Q: The target is ribosomal RNA small subunit methyltransferase G from Desulfobulbaceae.

Target sequence: MCDRQLLSRGLQTLAIPLEESRLDNILTYCRELQKWNTKINLIARNTPADEVIDKHFLDSLTLLPIIVQYGGKTPTLLDVGTGAGFPGLVLAAVVPELQVTLVEPREKRVVFLRHIVRTLGLENVRIIVSRLEQAGLESERFTFITSRAVAGINRFLPMVENLATWDTRVIVMRSAQGEEQDDIELADSGWQLVEDLCFTLPQSGAARLLSVLRRV

Starting nanobody, numbered sequentially along the chain: QVQLVESGGGSVQPGGSLRLSCVVSGYNFTPIVMGWFRQVPGKGLEWVSGIYIKSGTTYYADSVKGRFTISQDNAKNTVYLQMNSLKPEDTAMYYCAALAYDRGSSLVSSYWGKGTQVTVSS

In silico complex, binder last:
Amino acid sequence: MCDRQLLSRGLQTLAIPLEESRLDNILTYCRELQKWNTKINLIARNTPADEVIDKHFLDSLTLLPIIVQYGGKTPTLLDVGTGAGFPGLVLAAVVPELQVTLVEPREKRVVFLRHIVRTLGLENVRIIVSRLEQAGLESERFTFITSRAVAGINRFLPMVENLATWDTRVIVMRSAQGEEQDDIELADSGWQLVEDLCFTLPQSGAARLLSVLRRV
Amino acid sequence: QVQLVESGGGSVQPGGSLRLSCVVSGYNFTPIVMGWFRQVPGKGLEWVSGIYIKSGTTYYADSVKGRFTISQDNAKNTVYLQMNSLKPEDTAMYYCAALAYDRGSSLVSSYWGKGTQVTVSS
Repeated sequence: MCDRQLLSRGLQTLAIPLEESRLDNILTYCRELQKWNTKINLIARNTPADEVIDKHFLDSLTLLPIIVQYGGKTPTLLDVGTGAGFPGLVLAAVVPELQVTLVEPREKRVVFLRHIVRTLGLENVRIIVSRLEQAGLESERFTFITSRAVAGINRFLPMVENLATWDTRVIVMRSAQGEEQDDIELADSGWQLVEDLCFTLPQSGAARLLSVLRRV
Repeated sequence: QVQLVESGGGSVQPGGSLRLSCVVSGYNFTPIVMGWFRQVPGKGLEWVSGIYIKSGTTYYADSVKGRFTISQDNAKNTVYLQMNSLKPEDTAMYYCAALAYDRGSSLVSSYWGKGTQVTVSS
């Protein structure tokens, strides 16, 4: 089902280096996800394993170059509305020095997230079961803040502005369909777009955008 | 046009050393990650080592840890693979690869060299 060669070839296509033990973490996570998805709605029902690897795991791993390149010695990451752990738990599973906070309001999804943390023996993950505004994070700051499937950058930035410093990178994961909002209105917002990276997912050919923003 | 050119391959006895070089060139090209892959004829491509260019962070396959060292010289746009304690199973075609960002199009793509042969023979 979740195939090591498919994952490995996808990483080769993206030229993303990943150690063998980290591949094992991803494969275990993928297999547990498929098992649990038969009982609870973590991702779309009956999604084939190759699509799961491509559209969820490889999609999440496209953030890895940004995390490694800009994270420094003790990077921290906030994943807002992580769902089944994308991208934050995937990144935690492959970058042990990354301290990851997952915010997810749905209890059944949190049970799954805790299962993955326990199964992989991860020591770098905190899970907060709430909406972001109720998470009690007001005194905390993060190296990276990310979300997948937000309504748009202009709505997301106000939600997280008090959690960011001048060094924080906010990474918004978007599909090509979200491009109708490509004219990002940042004038007088206090934010600047510093990178807008386009990846092609290896299996599906789907275009994914990583919009990277910093405080002005 | 992005070009990756490998050099430094050759034949060596078991226990010997070789140093591979990969020179990268290209207008409006920003490498993010560079690394080395290898292929034994008739077998699949195997990842060997990688380096994140800005941070200097390095990664190695388990089969080469402690024997191979990846490094960079950004002034020369060059990545090196120092291969020590070579074994017959290290015999392969070695390819340099890069993940790079095109500033004009925002496209992130992978680029590959043509390879350099390493032969470790008794």

All structures and binding outcomes here are computed predictions, not measurements.

What does S55L+Y101R do to the binder?

A: S55 in CDR2 rests against the target's Q69, and Y101 in CDR3 against its L197. Predicted affinity falls. Both new residues keep those partners, but the binder's S106 loses a hydrogen bond to the backbone of target D196, and its L107 leaves target C198. This trial cannot apportion the loss between the substitutions.

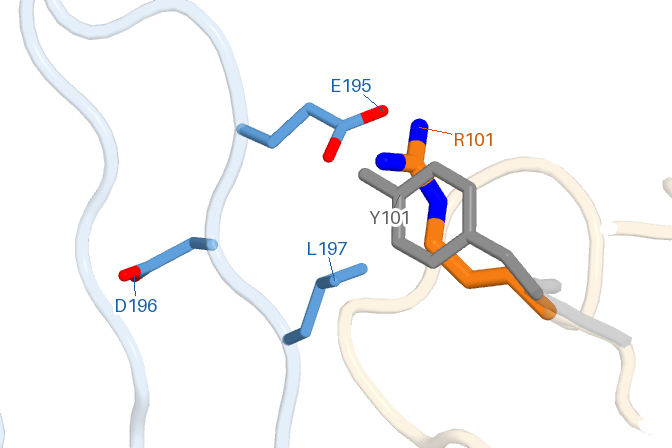
Y101R is shown near target E195, D196 and L197, with the old side chain gray, the new one orange and target residues blue. These views use one predicted model apiece and draw its polar contacts as dashes; the text counts only contacts that most of the models share.

Q: And S55L alone, from the starting design?

A: Only the serine beside target Q69 changes, and the predicted effect is negative. Leucine still meets Q69, but binder T57 and Y59 lose target V68 and E19, respectively, and the bond to D196 disappears again. The extra bulk may shift how the binder sits.

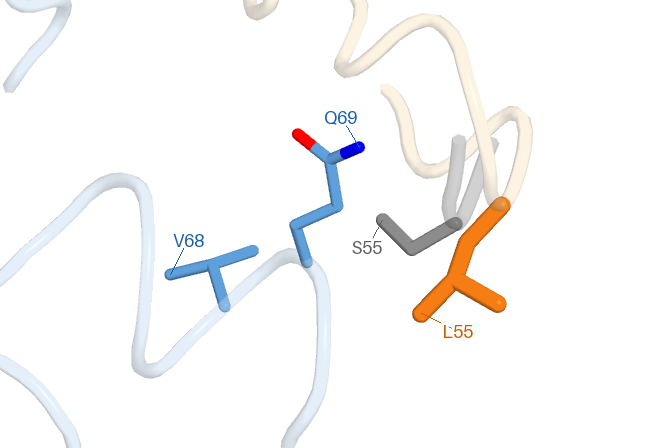
S55L is shown beside target V68 and Q69.

Q: What about Y52V?

A: This CDR2 tyrosine spans the target's loop residue P17 and helix residues P65 and V68. The modelled interface deteriorates sharply. Valine reaches only V68 and Q69, so it is probably too short to bridge loop and helix. Target E19 also loses binder Y59 and lies near the similarly charged binder D62.

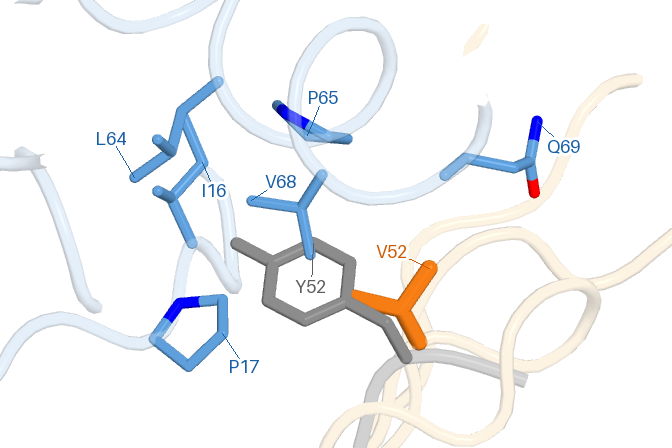
Y52V appears among target P17, P65, V68 and Q69.

Q: How does K54N+S106F fare?

A: Binder K54 touches target Q69 and Y70, while S106 hydrogen-bonds to the backbones of target D196 and C198. By the model, this variant is less likely to bind. Asparagine loses Y70. Phenylalanine keeps the main-chain bond to C198 but, lacking a hydroxyl, merely leans on D196. Either loss could matter.

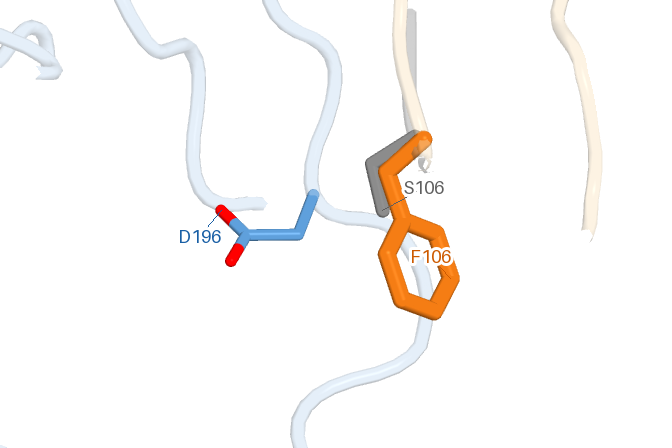
S106F is shown next to target D196.

Q: What happens with S110T?

A: S110 in CDR3 hydrogen-bonds to the backbone of target T13. Predicted affinity rises, making this the current lead. Threonine keeps the bond, and the only new contact brings binder D62 near target E20, a like charge, so the contacts don't explain the gain. Threonine's branching may steady the hydroxyl.

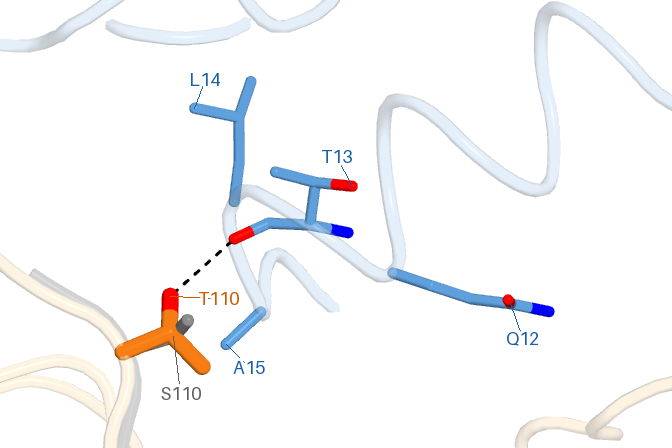
S110T appears alongside target Q12, T13, L14 and A15.

Q: With S110T carried forward, what does Y52W+K54L do?

A: In the current lead, Y52 touches target P17, P65, V68 and Q69. K54 meets target Q69 and Y70, with a backbone hydrogen bond to Q69. The predicted effect is strongly negative. The variant cannot be placed reliably, so there are no new contacts to interpret and neither substitution can be singled out.

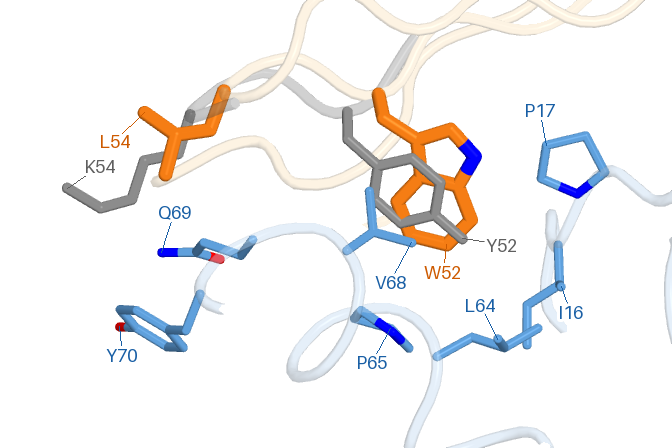
Y52W+K54L is shown with target P17, P65, V68, Q69 and Y70.

Q: And V108Y, in CDR3?

A: V108 lies along the target strand at L197, C198 and F199, bonding backbone to backbone with C198. Predicted affinity falls steeply. Tyrosine retains only L197, and binder positions 106 and 108 both lose their main-chain bonds to C198. The ring probably pushes the paired backbones apart.

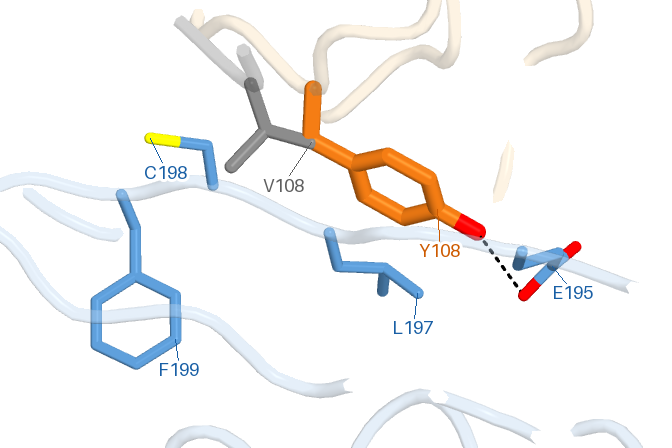
V108Y is shown by target L197, C198 and F199.

Q: What about L107F+V108L?

A: L107 only grazes target C198, whereas V108 sits against L197 through F199. This design is far less likely to bind, by the model. Phenylalanine now rests on C198 and leucine keeps L197 and F199, but both main-chain bonds to C198 vanish. Hydrophobic contact apparently cannot replace that pairing, though neither substitution is isolated here.

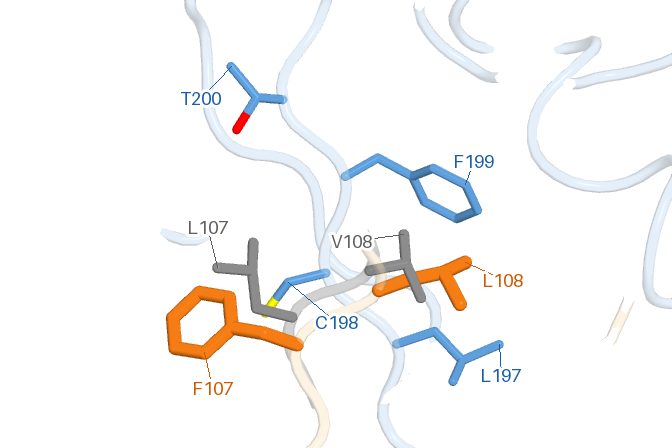
L107F+V108L appears with target L197, C198, F199 and T200.

Q: What does Y52W do by itself?

A: It replaces the tyrosine linking target P17 with P65, V68 and Q69, and the modelled interface deteriorates greatly. Tryptophan keeps the first three and adds target L64, but loses Q69. The larger ring may fit poorly, although that modest exchange hardly explains so large a drop.

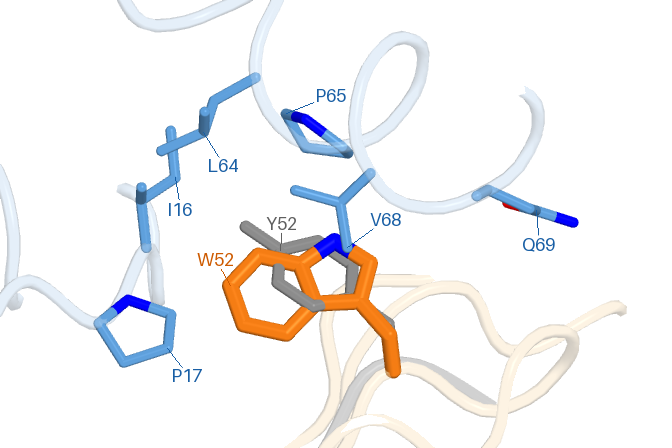
Y52W is shown among target P17, L64, P65, V68 and Q69.

Q: And L107V?

A: The binder's leucine just brushes target C198. Predicted affinity is essentially unchanged, and the current lead keeps leucine. Valine makes the same glancing contact, suggesting that this side chain contributes little.

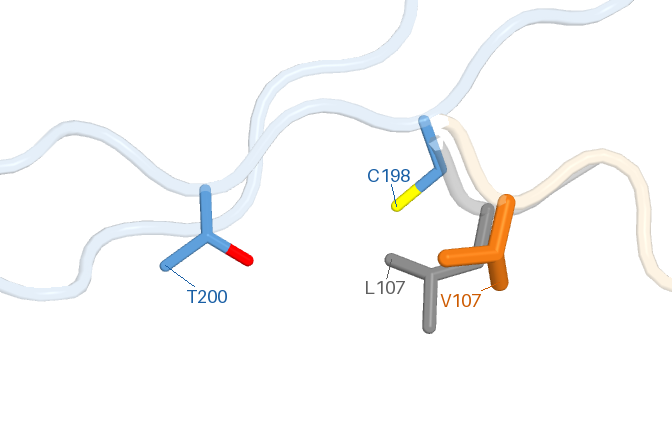
L107V is shown near target C198 and T200.

Q: How does Y52H turn out?

A: The starting point is again tyrosine, lying between target P17 and the helix bearing V68. The predicted effect is heavily negative. No dependable binding arrangement emerges, so contacts offer no explanation. Histidine, smaller and more polar, may cover this largely nonpolar patch poorly.

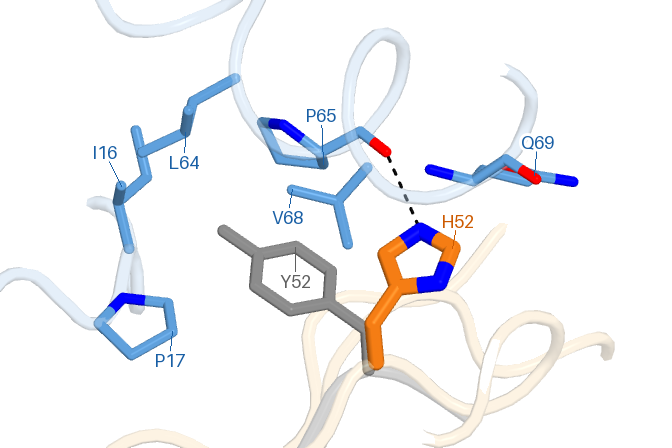
Y52H appears with target P17, P65, V68 and Q69.

Q: What happens with S55Y?

A: In the current lead, S55 touches target Q69 and hydrogen-bonds to the backbone of target V68. Predicted affinity falls a long way. Tyrosine reaches Q69 and Y70 but gives up that bond. Together with S55L, this suggests that a small polar residue suits the spot.

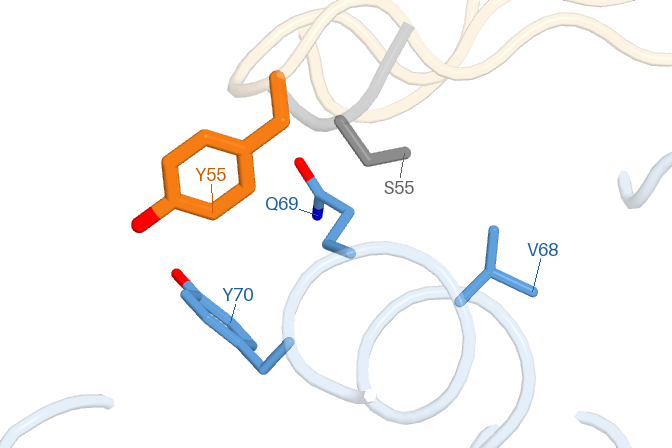
S55Y is shown beside target V68, Q69 and Y70.

Q: What about L99Y?

A: L99 in CDR3 contacts target F199. By the model, the variant is much less likely to bind. Tyrosine leaves F199 for target L14, A15 and P65, while binder Y52 loses Q69. The ring may crowd the surface that CDR2 also uses.

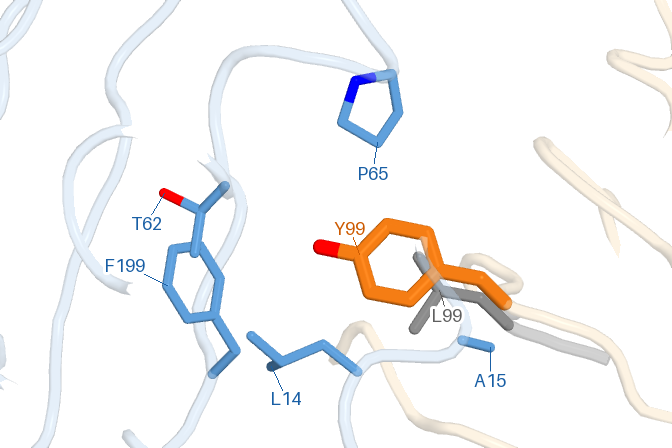
L99Y appears among target L14, A15, P65 and F199.

Q: And V108W?

A: Valine here adjoins target L197, C198 and F199. The modelled interface deteriorates severely. Tryptophan keeps L197 and F199 and extends to target P65 and I66, but both main-chain bonds to C198 are lost, as is binder Y52's contact with Q69. Each larger residue tried at 108 comes with broken pairing, which points to a size limit.

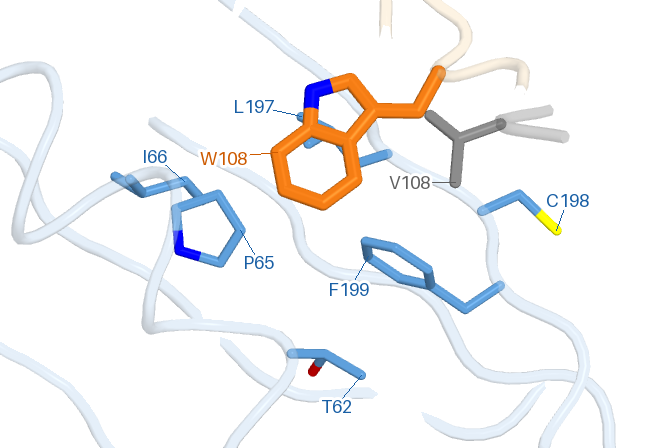
V108W is shown with target P65, I66, L197, C198 and F199.

Q: What does Y101K do?

A: Y101 rests on target L197. The predicted effect is positive, so Y101K joins S110T in the current lead. Lysine still contacts L197, while binder W47 loses target L18. The positive charge may suit the target's nearby E195 and D196, but no salt bridge appears. Arginine came only alongside the unfavorable S55L, so its own effect is unknown.

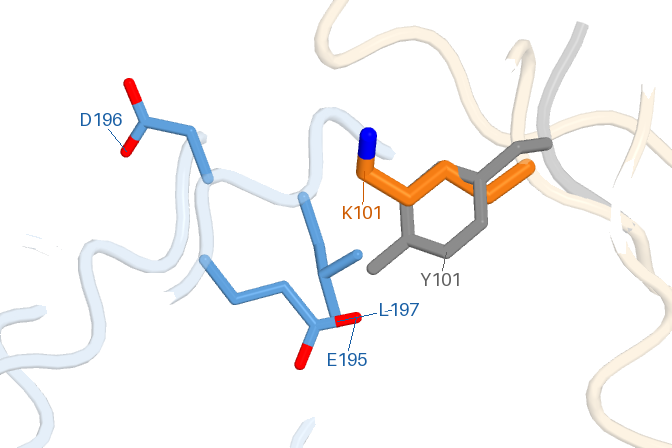
Y101K is shown near target E195, D196 and L197.

Q: How does V33I+K54R fare on that background?

A: V33 in CDR1 touches target P17, and K54 meets target Q69 and Y70. The modelled interface improves, and both substitutions are kept. Isoleucine adds target I16, while arginine retains lysine's contacts and adds a hydrogen bond to Q69's backbone. Binder W47 gains target L18 and E19, and binder Y60 forms a backbone hydrogen bond to E19, though binder L99 leaves F199. Slightly longer reach may help at either position, but the credit cannot be divided.

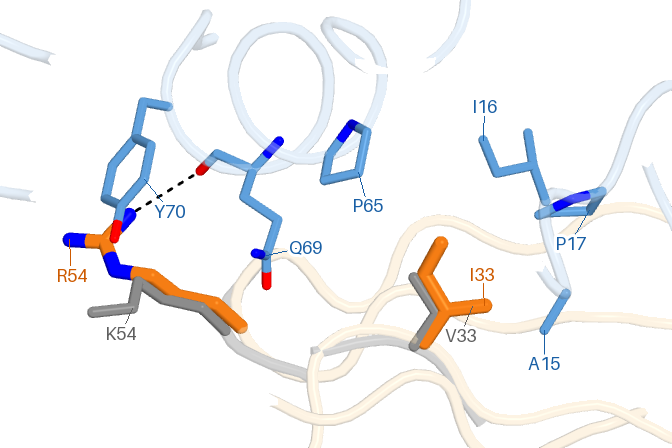
V33I+K54R appears with target I16, P17, Q69 and Y70.

Q: Which design is best overall?

A: The one carrying V33I+K54R+Y101K+S110T, whose predicted affinity is far above the start's and whose interface is modelled with confidence.

Final sequence: QVQLVESGGGSVQPGGSLRLSCVVSGYNFTPIIMGWFRQVPGKGLEWVSGIYIRSGTTYYADSVKGRFTISQDNAKNTVYLQMNSLKPEDTAMYYCAALAKDRGSSLVSTYWGKGTQVTVSS

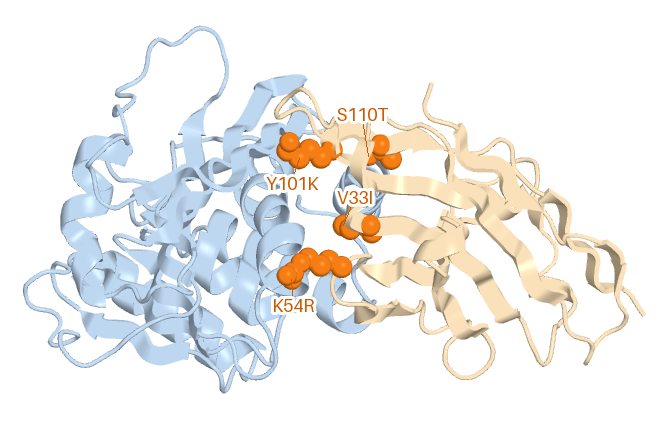
The whole final complex is shown with the target pale blue, the binder pale orange and the side chains that differ from the start as orange spheres.

Q: What does this target want from a binder?

A: The predictions favor tyrosine at binder position 52, bridging the target's P17 and its helix around P65 and V68. They also favor a compact valine at 108, with the backbones of 106 and 108 paired to target C198. Around these, they prefer a small serine at 55, lysine at 101 near the target's acidic strand residues, threonine at 110 bonding to target T13, and isoleucine at 33 together with arginine at 54.

The binder's framework contributes too, although no trial varies it: F37 and L45 meet target Q12, W47 covers target P17 through E19, and K65 forms a salt bridge with target E19.

Binder position 107 tolerates valine. The predictions disfavor valine, histidine or tryptophan at 52, tyrosine at 99, and added bulk at 55 or 108, even when a larger side chain reaches new target residues.